# Changing a minibinder against a bacterial DNA-binding protein

The surface this binder covers, on a bacterial DNA-binding protein, combines a helix of mixed charged and nonpolar side chains with neighboring strands and loops that offer valines, aromatic rings and backbone hydrogen-bonding groups. The binder, a 71-residue helical miniprotein, meets it mainly through its second helix.

Target sequence: MAIIREVKAAKLLMGKLAHGADLLEEITKICVDHDIYLGRVEALGAVKKARLGYYNQHVQEYHFYDLNQTLEITTLTGNISIKDGVPVVHAHITLSDKDGHAYGGHLAPGTIIFACEVVIQVLNGPMFERGLDQETGLPLWKMNE

Starting binder: MKKEDIEEFEKIAERFYKYAKAEGYPETIGLYQVFLRDLKRVKSGEMSVEEFKNNKYFKRVKKILKKVESQ

The two are predicted to dock like this:
């Protein structure tokens, strides 16, 4: 059964991220600098290279792979929550090459910005603390009070 | 505040960043960014060296490094 909690919009931040910076690190730094512990993020742009993850559900482990080419950011979507007092930016990204092939996965450190414009929606509500989910092995939101 | 303390903390940040990037998990990047924020506060005088070394983020970073570097 799904567990749902109400949240409310607080404010929106929009910006341009630094050329040559790491995409996950830049978004995370914004969260720390602006005290953002609950929110959503969207972005588009282009990367110089990427490192993506996928979760192998059978062995319950992340596997990472590199895309050592320039790519368009067609979609980045994610949530911002908290674990042990630090912000956690959990994002998935879809990238496309010059021929229109798409690649996607979990955003990992090692994805380097060429150009990126971001929107962060800050939310108010109960804190969504991450913890180990026994069924999946993933650090999901603990939705129990 | 001693310059040697700041240099030590910067080396800790560099060692932790290498681990965080290799590991790839976003919560570890979150801890790294909080550590950097607090180090910036020490450099500016907003946080004392003692306060920094006693906070849970510094202790957690040191604990992780001790575990991975003792291998």
């Amino acid at each position: 059964m799904a567990i749902i909690r109400e949240v409310k919009a607080a404010k929106l931040l929009m910006g341009k991220l630094a050329h040559g910076a790491d995409l996950l690190e830049e978004i995370t730094k914004i969260c720390v600098d602006h005290d953002i512990y609950l929110g959503r993020v969207e972005a588009l742009g282009a990367v110089k290279k990427a490192r993506l993850g996928y979760y192998n559900q059978h062995v319950q482990e992340y596997h990472f792979y590199d895309l050592n080419q320039t790519l368009e950011i067609t979609t980045l979507t994610g949530n911002i929550s908290i674990k042990d007092g630090v912000p956690v930016v959990h994002a998935h990204i879809t990238l496309s090459d010059k021929d229109g092939h798409a690649y996607g996965g979990h955003l990992a450190p090692g994805t380097i910005i060429f150009a990126c414009e971001v929107v962060i929606q800050v939310l108010n509500g109960p804190m969504f603390e991450r913890g180990l989910d026994q069924e999946t092995g993933l650090p999901l939101w603990k939705m129990n009070e | 505040m001693k310059k040697e303390d700041i240099e030590e903390f910067e080396k800790i940040a560099e060692r932790f960043y290498k681990y965080a990037k290799a590991e790839g998990y976003p919560e570890t990047i979150g801890l790294y960014q909080v550590f950097l924020r607090d180090l910036k506060r020490v450099k500016s005088g907003e946080m004392s060296v003692e306060e920094f070394k006693n906070n849970k983020y510094f202790k957690r970073v040191k604990k992780i490094l001790k575990k991975v570097e003792s291998q």

Every structure and binding verdict here comes from computation, not experiment. Each step makes one or two changes to the reference, meaning the best design so far, and is judged against it. Changed residues always belong to the binder.

## Step 1: Y57L

Y57, in helix 4, rests against target G85 and V86 and hydrogen-bonds to the G85 backbone. With Y57L, predicted binding weakens sharply. The variant cannot be placed reliably on the target, so its contacts are unknown. Leucine may be a poor substitute for the broad ring.

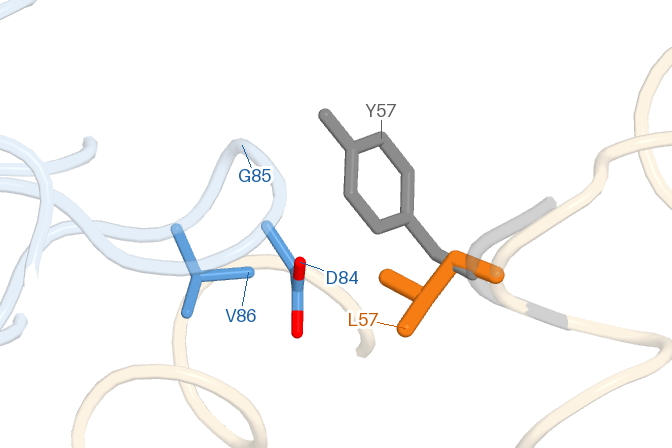
Y57L laid onto the earlier pose near target D84, G85 and V86, with the old side chain gray, the new one orange and target residues blue. These views use one predicted model apiece and draw its polar contacts as dashes; the text follows the consensus of the predictions, so the two can differ.

## Step 2: Y17H

Y17, in helix 1, touches target E25 and hydrogen-bonds to it. In this model, Y17H appears to leave the binder better at binding the target. Histidine makes the same contacts, so they do not explain the gain, though a smaller polar ring may suit the acidic neighbor. This variant becomes the reference.

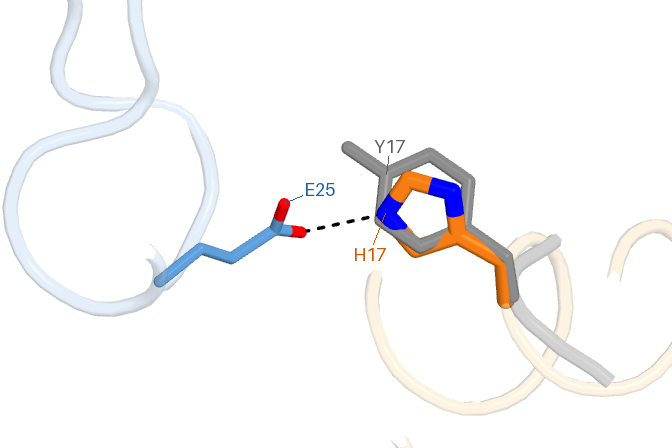
Y17H beside target E25.

## Step 3: P26S and G30Y

In helix 2, P26 lies against target V88 and H106, while G30 grazes target T28, V32, V86 and P87. With P26S and G30Y together, affinity is expected to fall steeply.

S26 hydrogen-bonds to the target's V89 backbone, and Y30 presses on the residues glycine only grazed. Elsewhere, binder A22 and Y57 lose their hydrogen bonds to the target. The tyrosine may wedge the surfaces apart, but its effect cannot be separated from the serine's.

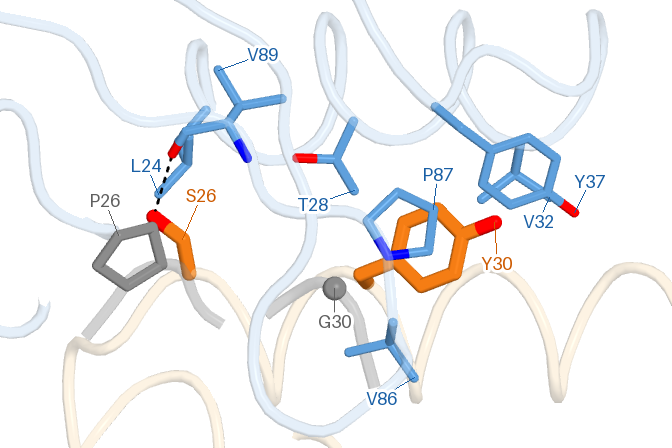
P26S and G30Y among target T28, V32, V86, P87 and V89.

## Step 4: K40R

K40, in helix 2, has no lasting target contact in the reference. With K40R, modelled binding holds steady. Arginine forms a salt bridge with target D33 but also approaches the positive target K29, so attraction and repulsion may cancel. The reference keeps lysine.

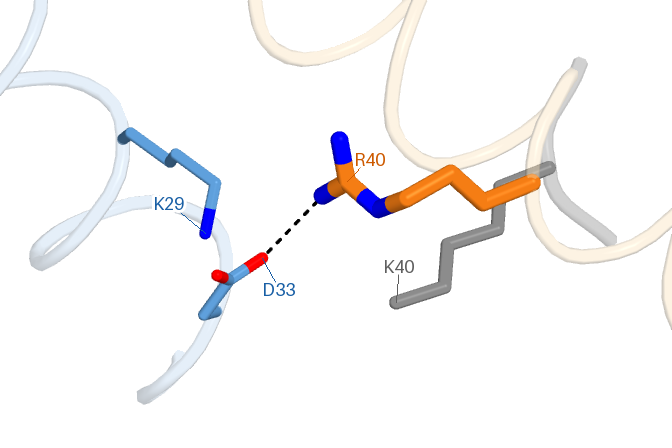
K40R near target K29 and D33.

## Step 5: M1P and Q33F

M1, at the chain's start, makes no stable contact, while Q33 in helix 2 lies on target T28, K29 and V32. In this model, M1P and Q33F appear to strengthen binding.

P1 also lacks a stable contact. F33 keeps glutamine's partners and adds target E25, and binder R60 gains a salt bridge with target D84. Broader nonpolar coverage of the target helix is a plausible cause, although neither change is tested alone. Both enter the reference.

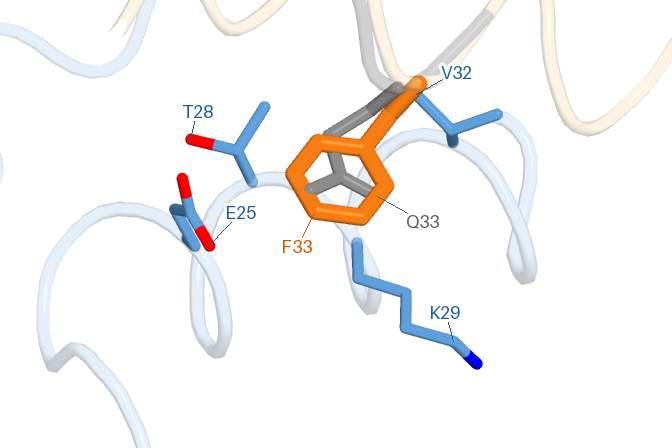
Q33F against target E25, T28, K29 and V32.

## Step 6: Y25P

Y25, in the loop before helix 2, touches target Y62 and F64. After Y25P, computed affinity will probably stay put. Those ring contacts vanish, as do the backbone hydrogen bonds from binder K21 and A22 to target R51. New contacts elsewhere, including a salt bridge from binder R37 to target D35, may compensate. The change is not kept.

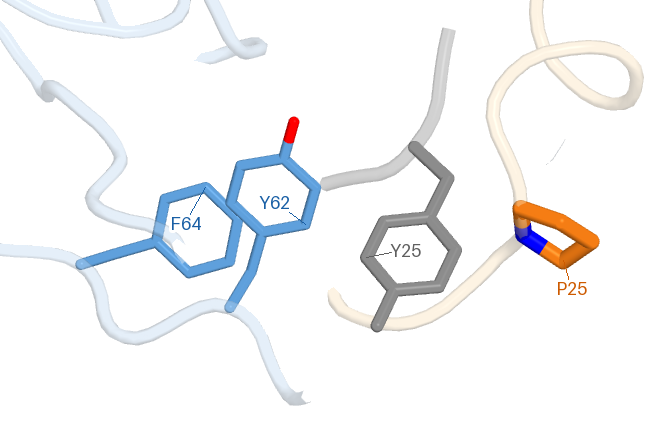
Y25P near target Y62 and F64.

## Step 7: F33M and S48T

F33 covers target E25, T28, K29 and V32, whereas loop residue S48 has no regular partner. With F33M and S48T, predicted binding is about level. Methionine covers the same patch and T48 stays unengaged, though binder R60 loses its salt bridge. A flexible nonpolar chain seems able to stand in for the ring. The reference is unchanged.

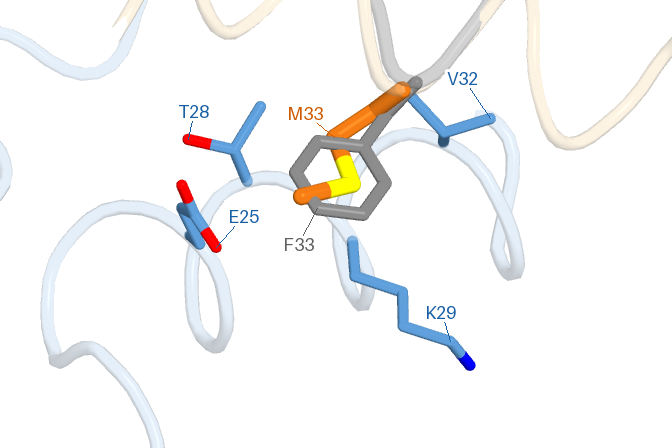
F33M against target E25, T28, K29 and V32.

## Step 8: Y25L

Y25 still leans on target Y62 and F64. In this model, Y25L appears to leave the binder no better or worse at binding. Leucine only brushes Y62, which suggests, as proline did, that the aromatic contact is dispensable. Tyrosine stays.

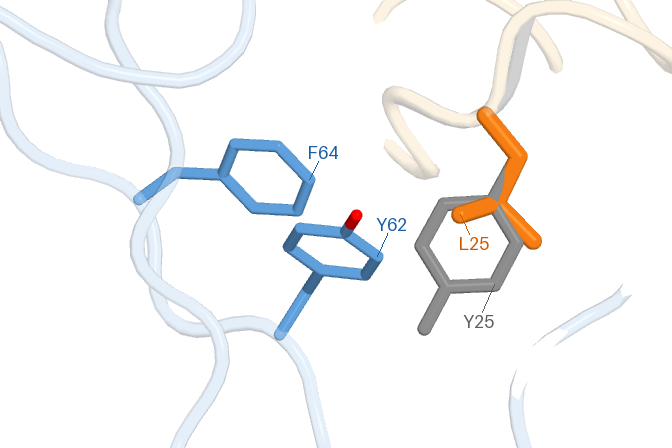
Y25L near target Y62 and F64.

## Step 9: K21Y

K21, in helix 1, touches target P109, and its backbone hydrogen-bonds to target R51. In the event of K21Y, affinity is expected to stay put. Tyrosine keeps both contacts, reaches target E25, and hydrogen-bonds to target D22 and the G110 backbone. These bonds may only repay the cost of displacing water from polar groups. The change is set aside.

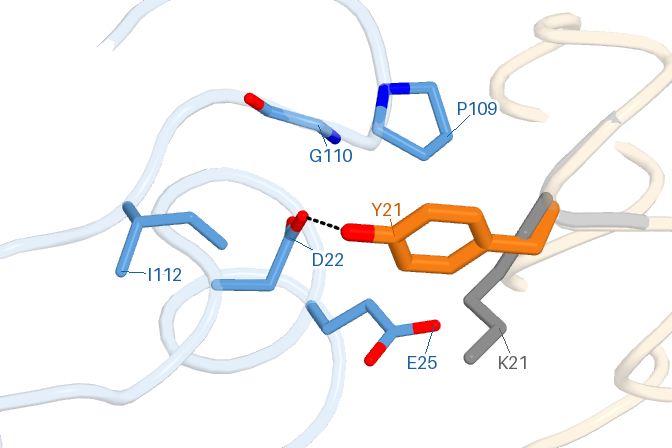
K21Y among target D22, E25, P109 and G110.

## Step 10: I29R and K40R

I29, in helix 2, nestles against target E25, T28 and P109, and K40 now sits near target K29. With I29R and K40R, modelled binding weakens.

R29 keeps isoleucine's partners and adds target L24, and R40 again pairs with target D33, but binder K21 and A22 lose their bonds to target R51. Since K40R alone was neutral on an earlier reference, suspicion falls on I29R, whose long charged chain may fit this site poorly. Neither is kept.

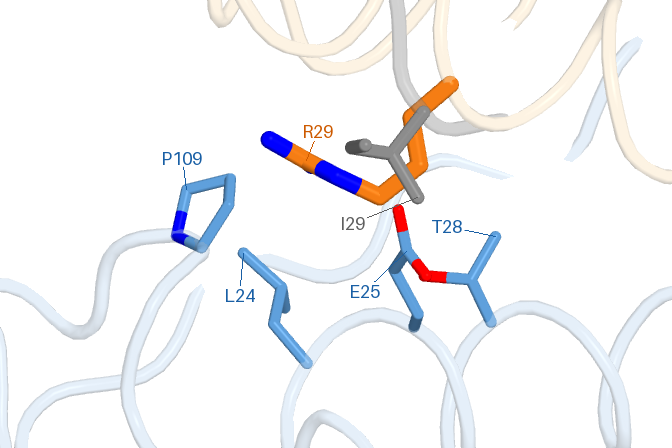
I29R among target L24, E25, T28 and P109.

## Step 11: G30L and K56R

G30 lightly touches target T28, V32, V86 and P87, and K56 in helix 4 skims target D84 and G85. In this model, G30L and K56R appear to leave the binder far worse at binding. No trustworthy bound arrangement emerges. Together with step 3, this suggests that position 30 lacks room for bulk, although both tests include a second change.

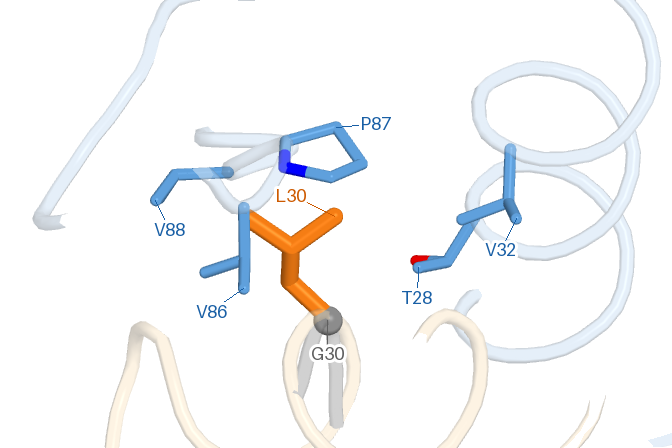
G30L laid onto the earlier pose, among target T28, V32, V86, P87 and V88.

## Step 12: H17Y

H17 touches and hydrogen-bonds to target E25. If H17Y restores the starting residue, computed affinity will probably decrease. Tyrosine makes the same local contacts, while binder E27 loses a salt bridge with target K83. The result agrees with step 2 and may reflect a subtle shift in how the binder sits. Histidine stays.

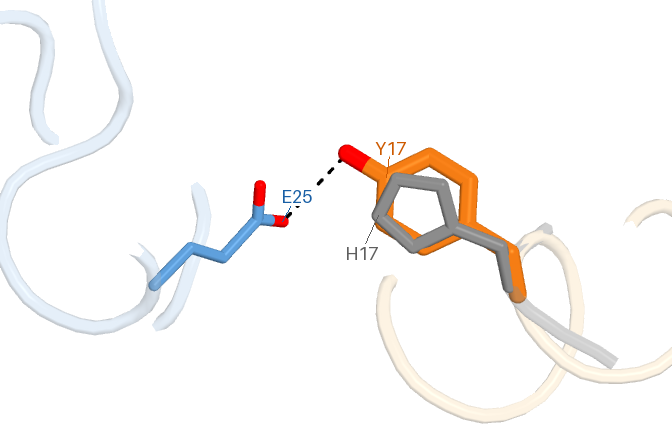
H17Y beside target E25.

## Step 13: P26E

P26, early in helix 2, rests on target V88 and H106. With P26E, predicted binding improves. Glutamate lies along target L24, V88 and V89 and hydrogen-bonds to H106, while binder K56 gains a hydrogen bond to the target's D84 backbone. Glutamate's carbon stem probably suits the nonpolar patch while carrying a polar tip out to the histidine. This variant becomes the reference.

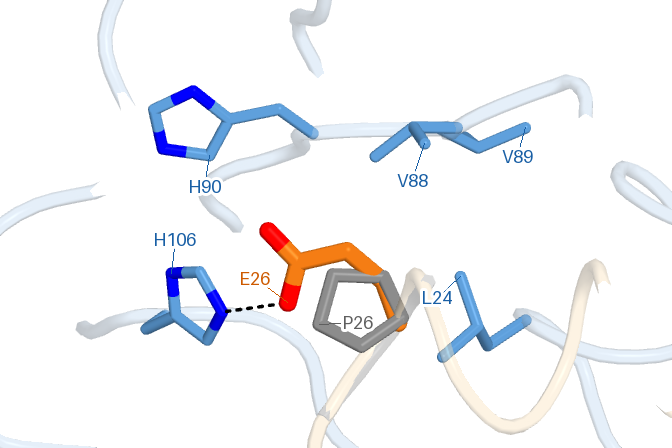
P26E among target L24, V88, V89 and H106.

## Step 14: E26V

E26 spans target L24, V88 and V89 and bonds to H106. In this model, E26V appears to weaken binding. Valine retains only the L24 contact. It is short and has no hydrogen-bonding side chain, which suggests that reach and a polar tip matter more here than nonpolar character alone. Glutamate stays.

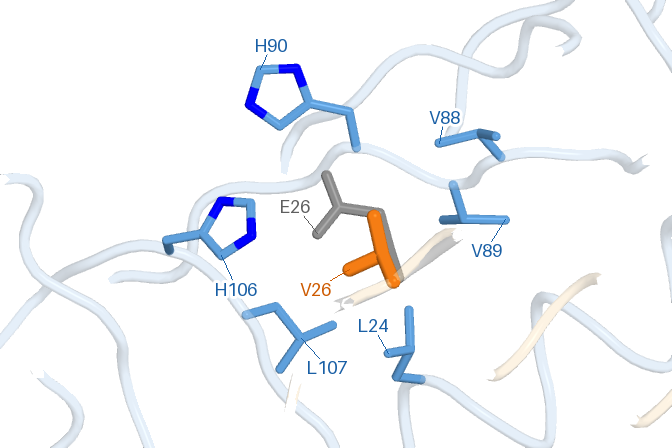
E26V among target L24, V88, V89 and H106.

## Step 15: Y25L and I29N

Y25 now touches target Y62, and I29 sits against target E25, T28 and P109. After Y25L and I29N, affinity is expected to decrease.

L25 makes only glancing contact. N29 trades isoleucine's packing for a hydrogen bond to target T28, and binder E26 loses touch with target L24. Because Y25L alone was neutral earlier, the small polar residue at position 29 is the likelier cause. Both are dropped.

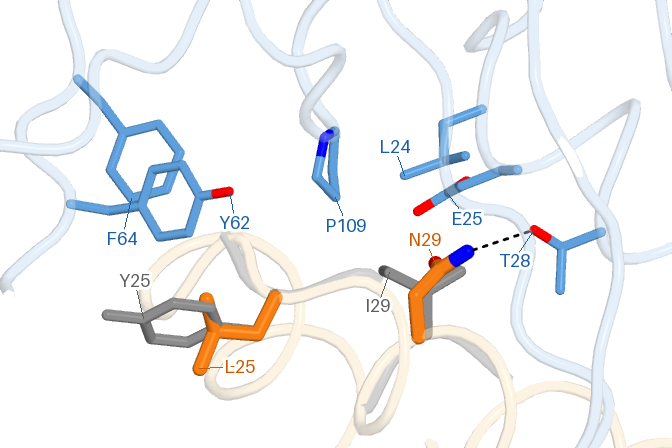
Y25L and I29N near target E25, T28, Y62, F64 and P109.

## Step 16: Y57F

Y57 lies on target G85 and V86 and hydrogen-bonds to the G85 backbone. With Y57F, modelled binding holds steady. Phenylalanine lacks the hydroxyl and loses the bond, but keeps the packing. Set beside the large loss with leucine, this points to the ring as the useful part. The reference keeps tyrosine.

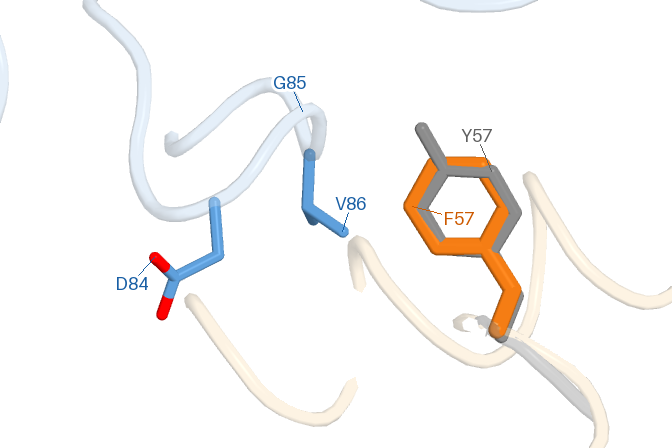
Y57F near target D84, G85 and V86.

## The resulting design

The best design is the reference from step 13, carrying M1P, Y17H, P26E and Q33F. It is predicted to bind far better than the start, and its interface is modelled with confidence.

Final binder: PKKEDIEEFEKIAERFHKYAKAEGYEETIGLYFVFLRDLKRVKSGEMSVEEFKNNKYFKRVKKILKKVESQ

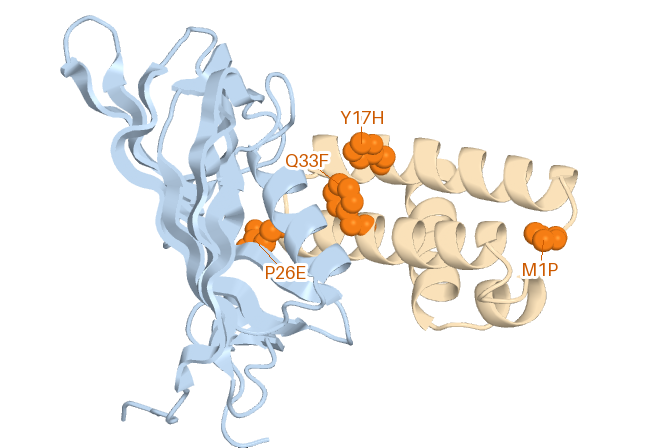
The final complex, with the target pale blue, the binder pale orange and side chains that differ from the start as orange spheres.

## What this target wants

The predictions favor a binder helix seated closely between the target's helix and its V86 to V89 strand. Along that binder helix, they favor glutamate at 26 to reach target H106, nonpolar isoleucine at 29, glycine at 30, and a large nonpolar residue such as phenylalanine or methionine at 33. The evidence for 29, 30 and 33 comes from paired changes and is less direct. On the flanks, they prefer histidine over tyrosine at binder position 17, facing target E25, and an aromatic ring at 57, over target G85 and V86.

The same predictions argue against bulk at binder position 30, charged or polar replacements at 29, valine at 26 and leucine at 57. Positions 21, 25 and 40 tolerate the single changes tried, and extra hydrogen bonds or salt bridges there bring no clear computed gain.